The site on this bacterial sigma-70 family RNA polymerase sigma factor posed a problem of mixed chemistry: aliphatic and aromatic side chains lay among acidic and basic ones, across both helices and loops. A binder had to cover the greasy surface without stranding the charges.

Target: MTTAEYNRCVDAHADGVYRFILKNIGDEERARDIVQESFSRMWEKSGEVSFEKAKSYLFTTAYHNMIDDIRREKRNSRLNEAQFDTLTVNHGFSDLQEVLNAALNTLPEIQRVVITLRDYEGYPYDEIGEITGLSESQVKVYIYRGRVALKNYIGSLDRVI

Starting design, an 80-residue minibinder with two helices: MSEEEKLKKEAERLVEELKKAIKDYKEAEKKLKESGGDPAAKAEFEKARQALKQAFRNIANAIEKLVNFPLELMKAKGIV

Predicted complex (target, then binder):
């Protein structure tokens, strides 16, 4: 792709990629680093990546970089637990974003990833499969499980207010 | 419009209602606290609290409809 096409891809998708990563790792600095690495890799391959495939290449690259970061952080098992603390009774719900973040943090990693791609970014099931390496059937099952968990969490909030 | 798109639009509407219910709850709580327990402020807070409870229930119900739609399709195709 040309330099102009690369810049158009950055303008069109940087925010979506950042939102996807941030919802899954919950750390703004790490999310920015993953996004920057992903764009740097796409630039290095810009002569090989067509503009038509740029979005798919970017999200797939960002997903792999995110999984690598998560694996690195798991080896530091006690790190960042406090950054994902859920809202509780008496602290209240200071805004809608805190409620949504708490709900997403109840999900296992793969369920959160597919929910974020499906329900926030609007990807069709087959594209989610391409990004994650899952079959379409696996994607549907993980979306089902993630939505059930979100329903149960959000439904439980009426009992604590 | 597909059934899933209708359900997502309903969920979006309910998210806006939840946003308003959170705002109203926080405002009523502040007024109650500032009033020192005035009966009118207490009634307003209780009304806002019930509206917030209903908003959470409404969103949970909307998510349940989204859950059941894909599962029904998978069952019909013999996937599960």
């Amino acid at each position: 792709m040309t330099t102009a096409e690369y810049n158009r891809c950055v303008d069109a998708h940087a925010d979506g990629v950042y939102r996807f990563i941030l919802k899954n790792i919950g750390d703004e600095e790490r999310a920015r680093d993953i996004v920057q690495e992903s764009f740097s890799r796409m630039w290095e391959k810009s002569g090989e990546v067509s503009f038509e495939k740029a979005k798919s290449y970017l999200f797939t690259t960002a997903y792999h970089n995110m999984i690598d970061d998560i694996r690195r952080e798991k080896r530091n098992s006690r790190l960042n637990e406090a950054q994902f603390d859920t809202l509780t009774v008496n602290h209240g719900f200071s805004d809608l974003q805190e409620v949504l973040n708490a709900a997403l943090n109840t999900l296992p990693e793969i369920q959160r990833v597919v929910i974020t791609l499906r329900d926030y970014e609007g990807y069709p099931y087959d594209e989610i499969g391409e990004i994650t390496g899952l079959s379409e059937s696996q994607v549907k099952v993980y979306i089902y499980r993630g939505r059930v968990a979100l329903k149960n969490y959000i439904g439980s909030l009426d009992r604590v207010i | 419009m597909s059934e899933e798109e209708k359900l997502k639009k309903e969920a979006e509407r309910l998210v806006e209602e939840l946003k308003k219910a959170i705002k109203d709850y926080k405002e009523a709580e502040k007024k109650l606290k500032e009033s020192g327990g005035d009966p009118a402020a207490k009634a307003e807070f209780e009304k806002a609290r019930q509206a917030l409870k209903q908003a959470f229930r409404n969103i949970a119900n909307a998510i349940e409809k989204l859950v059941n739609f894909p599962l029904e399709l998978m069952k019909a195709k013999g996937i599960v």

However plausible, all structures and binding effects described here were computed, not measured.

## Candidate 1: V15D

V15, on the binder's first helix, rested against target L96. With aspartate there, predicted binding improved greatly over the start, and the mutation was kept. The binder shifted, and D15 hydrogen-bonded to the L96 backbone while still packing against that residue. Satisfying a loop's backbone probably outweighed the salt bridges lost by binder E4.

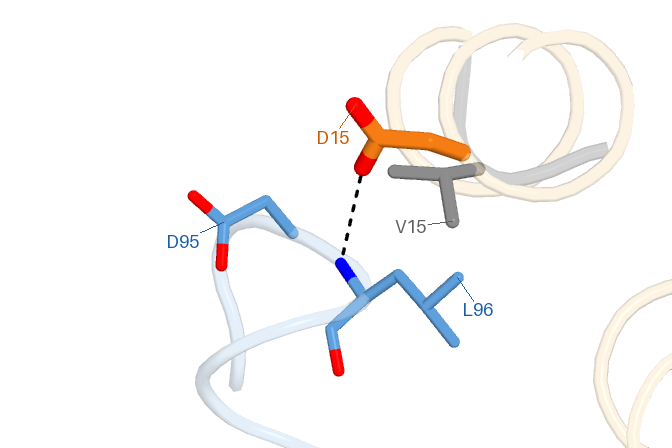
V15D near target D95 and L96, with the old binder laid onto the new pose (old side chain gray, new orange, target blue). These views use one predicted model apiece and draw its polar contacts as dashes; the text follows the consensus of the predictions, so the two can differ.

## Candidate 2: K19R/I63E

Binder K19 touched target D95, while I63, on the second helix, lay against target L150 and K151. The pair was a large loss for predicted binding and was dropped. No reliable pose emerged; burying a carboxylate beside leucine may have been costly, though neither mutation was tested alone.

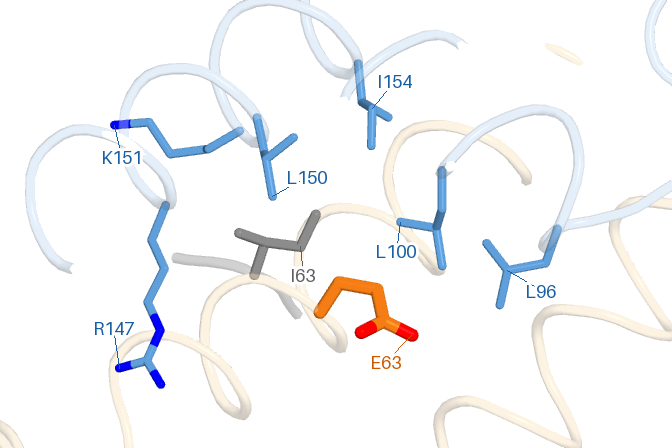
I63E, overlaid on the earlier pose, near target R147, L150, K151 and I154.

## Candidate 3: L66G/L71I

On the second helix, L66 met target R147, and L71 had no regular partner. Making both mutations would probably have compromised binding, so neither was kept. The binder moved: I71 reached target Y120, G66 only grazed R147, and binder V67 lost its contacts. Glycine plausibly removed support and loosened the helix.

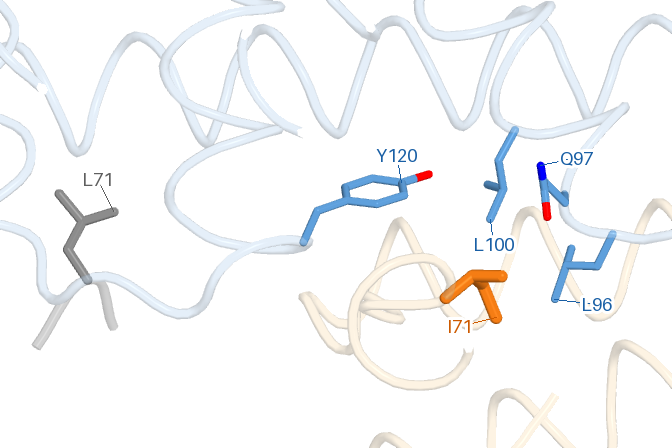
L71I near target L96, Q97, L100 and Y120, with the old binder laid onto the new pose.

## Candidate 4: R49L

R49, on the second helix, packed against target I161 and hydrogen-bonded to its backbone. What R49L did was sharply reduce predicted binding, so arginine stayed. Leucine kept the packing but could not donate the bond, and binder K53 lost its own to the target D158 backbone. Grease alone was apparently insufficient.

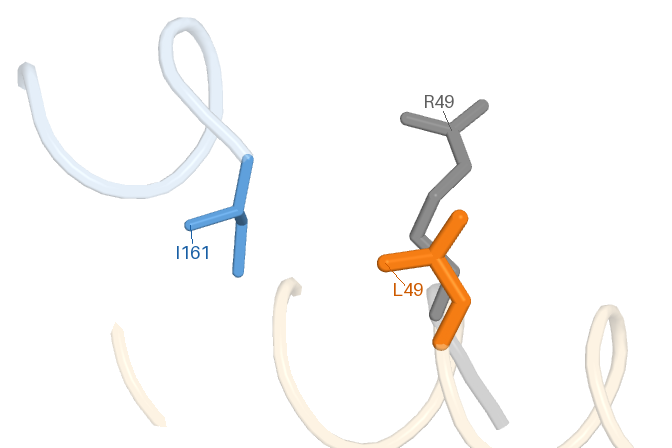
R49L beside target I161.

## Candidate 5: L18H/L52A

Binder L18 covered target D95 and L96, and L52, on the other helix, met target I161. The mutations left the modelled hold far looser than in the best design so far and were discarded. The binder could not be placed reliably; losing two leucines may have weakened the interface or the fold.

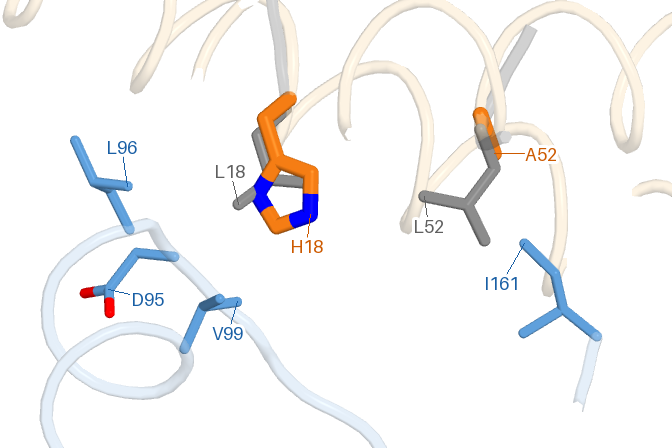
L18H/L52A, overlaid on the earlier pose, near target D95, L96, V99 and I161.

## Candidate 6: R57H/V80N

Binder R57 formed a salt bridge with target D158, while the terminal V80 made no lasting contact. Swapped into the best design so far, the pair scarcely altered predicted binding and was not adopted. H57 packed against D158 and hydrogen-bonded to it, perhaps compensating for the bridge; N80 remained unengaged.

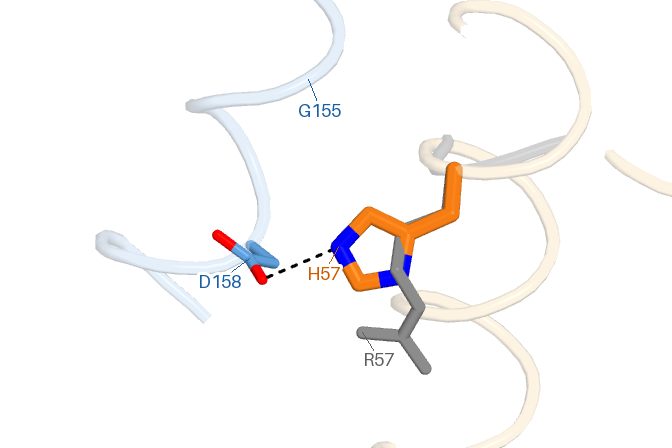
R57H near target G155 and D158.

## Candidate 7: A60Y/K77E

On the second helix, A60 touched target I154, and K77 had no steady partner. Relative to the best design so far, computed binding improved, and both mutations were carried forward. Y60 lay across target K151 and G155, while E77 formed a salt bridge with target K140. Broader packing, complementary charge or both could have helped.

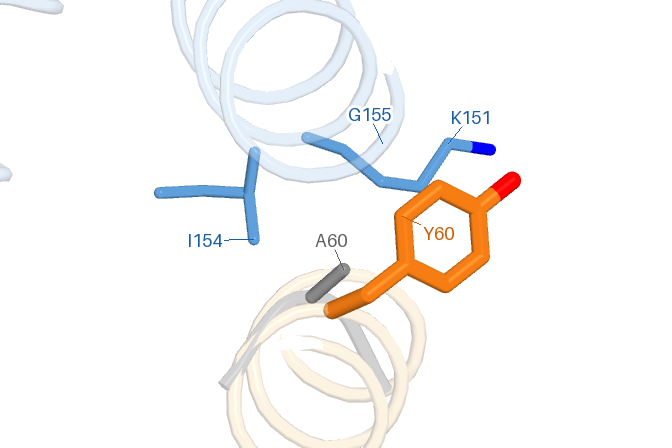
A60Y near target K151, I154 and G155.

## Candidate 8: R57N/E64M

Binder R57 paired with target D158, and E64 leaned on target K151. This combination was a heavy loss for predicted binding and was rejected. M64 still touched K151, but N57 no longer held D158. Losing that link, which histidine had preserved, may have mattered, as may removing an acid near lysine.

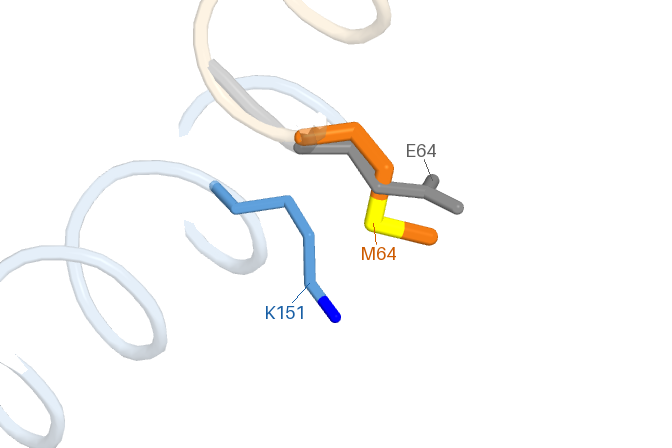
E64M beside target K151.

## Candidate 9: D15V

Binder D15 contacted target L96 and bonded to its backbone. Restoring valine would, by prediction, have weakened binding, so aspartate stayed. V15 retained only the packing, supporting the idea that the hydrogen bond was useful in this pose.

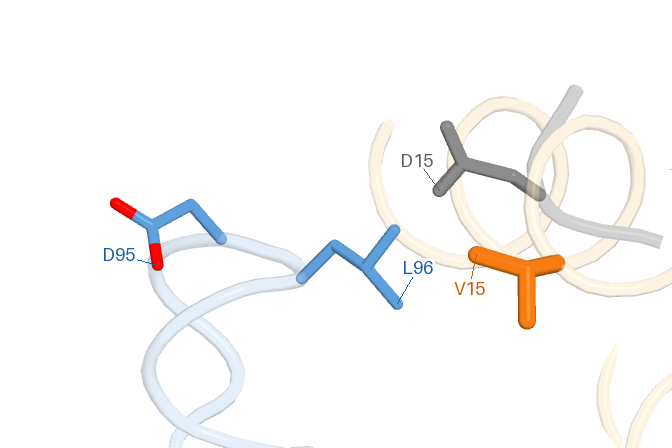
D15V near target D95 and L96.

## Candidate 10: I22N/L52I

Binder I22 sat against target F93 and S94, and L52 against target V89 and I161. The net effect was to reduce predicted binding, and neither mutation was retained. N22 hydrogen-bonded to the F93 and S94 backbones, while I52 kept only I161. The new bonds seemingly did not repay the contacts lost here and nearby.

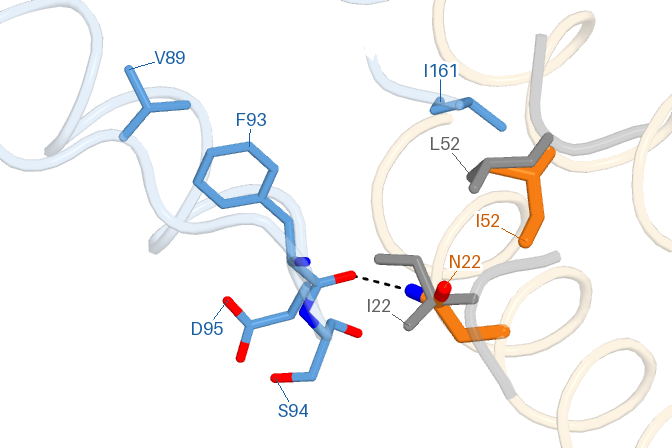
I22N/L52I near target V89, F93, S94 and I161.

## Candidate 11: L66N

Binder L66 now made a backbone hydrogen bond with target R147. Asparagine left the computed grip much looser and was set aside. N66 found no stable partner, the binder shifted, and D15 lost its bond to target L96. Like glycine, asparagine is a poor helix former with little nonpolar surface, which could explain both results.

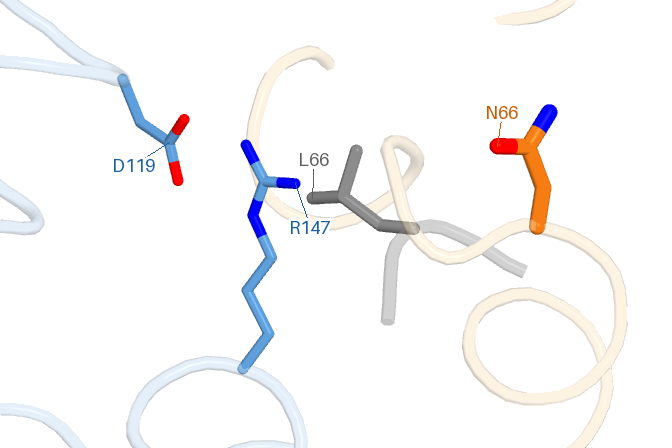
L66N near target D119 and R147.

## Candidate 12: Y60K

Binder Y60 covered target K151 and G155. Placed in the best design so far, lysine left predicted binding about the same, and tyrosine was retained. K60 packed against target K151 and I154, suggesting that a long aliphatic stem could stand in for the ring.

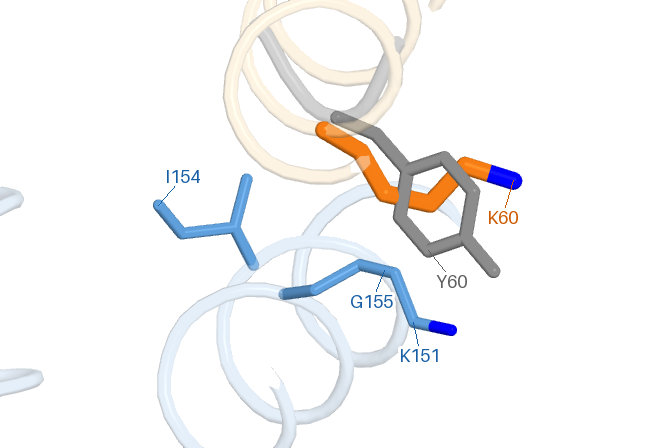
Y60K near target K151, I154 and G155.

## Candidate 13: V67K

Binder V67 nestled among target Y144, R147 and V148. With lysine there, modelled binding deteriorated severely, so valine stayed. The pose changed and K67 made no persistent contact, probably because a long cation suited neither the nonpolar patch nor the adjacent arginine.

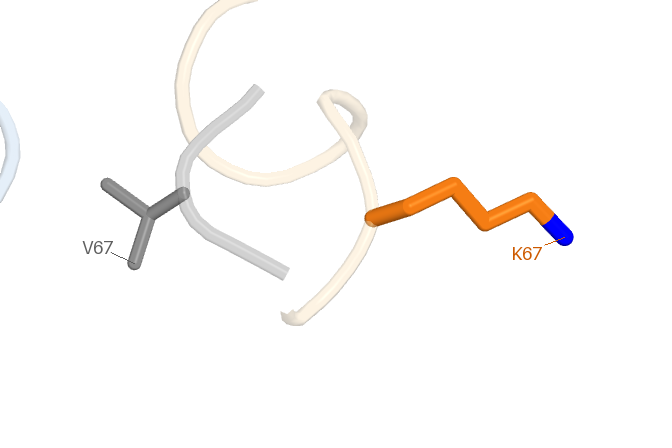
V67K, with the old binder laid onto the new pose.

## Candidate 14: I59L/P70D

On the second helix, I59 touched target L96 and I154, while P70 only brushed target Y125 and R147. The pair was a gain for predicted binding and was kept. In a shifted pose, L59 met target L100 and I154, and D70 packed against target Y144 and formed a salt bridge with R147, although binder D15 lost its backbone bond. The bridge, the repacking or removing proline from a helix could each have contributed.

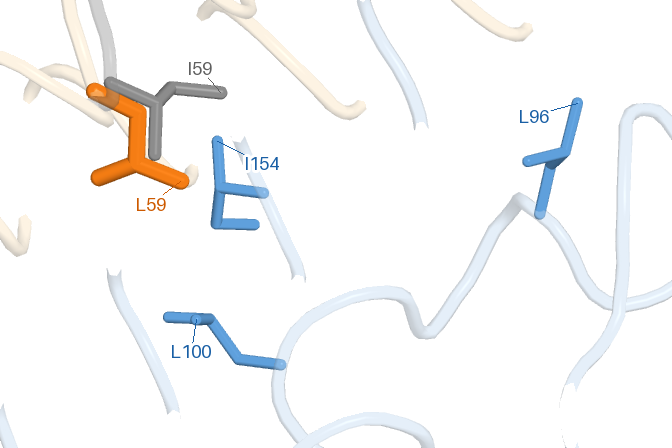
I59L near target L96, L100 and I154.

## Candidate 15: M74E

M74, late in the second helix, spread over target K140, V141 and Y144. Glutamate there was expected to compromise binding badly and was not taken up. No dependable pose resulted; despite the nearby lysine, this patch presumably needed methionine's flexible nonpolar surface.

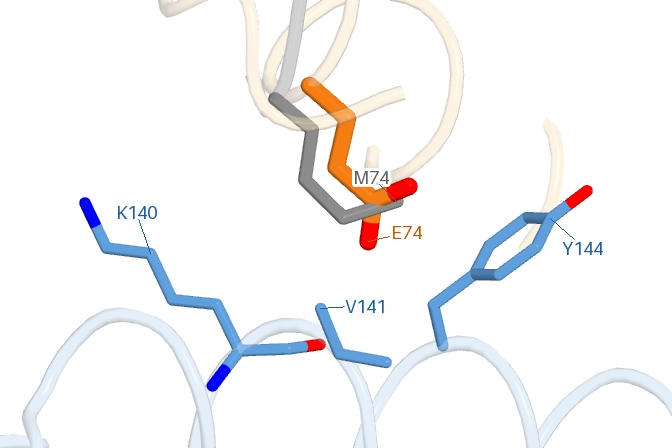
M74E, overlaid on the earlier pose, near target K140, V141 and Y144.

## Candidate 16: L59F/E64I

Binder L59 lay against target L100 and I154, and E64 against target K151. What these mutations did was cut predicted binding steeply, and both were dropped. Without a trustworthy pose, the cause stayed open: phenylalanine may have been too bulky, or the acid at 64 may have been missed.

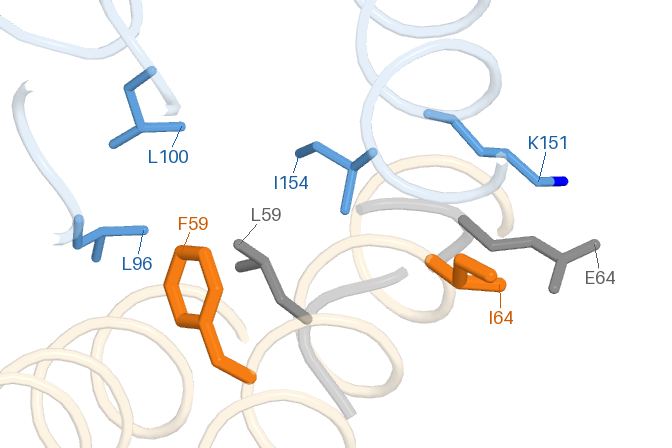
L59F/E64I, overlaid on the earlier pose, near target L96, L100, K151 and I154.

## What the target asked of a binder

The best design overall was candidate 14, carrying V15D/I59L/A60Y/P70D/K77E. It was predicted to bind far better than the start, with a confidently modelled interface.

Final design: MSEEEKLKKEAERLDEELKKAIKDYKEAEKKLKESGGDPAAKAEFEKARQALKQAFRNLYNAIEKLVNFDLELMKAEGIV

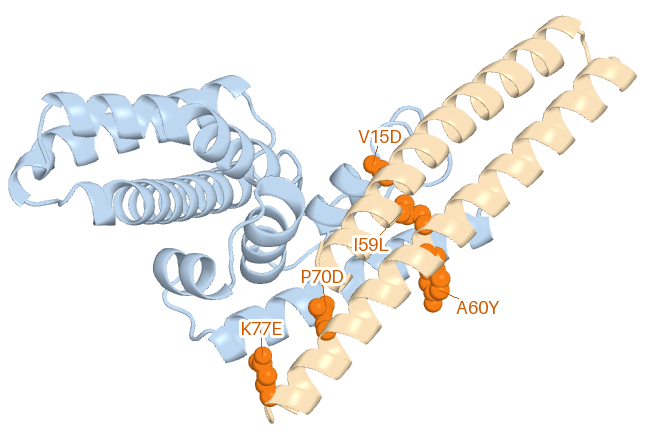
The final complex, with the target pale blue, the binder pale orange and side chains differing from the start as orange spheres.

The predictions favored a nonpolar stripe along the binder's second helix: L52 and F56 at target I161, L59 at I154, I63 at L150, L66 at R147, and V67 and M74 around Y144. On the first helix, they favored aliphatic L18 and I22, and aspartate over valine at 15, though D15 ended up against target L100 without its hydrogen bond. Several of these preferences rested on paired mutations, and F56 was never varied.

Around that stripe, the models favored polar partners: binder R49 for the target I161 backbone, K53 and a hydrogen-bond donor at 57 reaching target D158, and acids at 70 and 77 facing target R147 and K140. Binder position 60 accepted tyrosine or lysine. The predictions argued against charge at 67, 74 and probably 63, glycine or asparagine at 66, leucine at 49 and, less certainly, replacing E64 with a hydrophobic residue.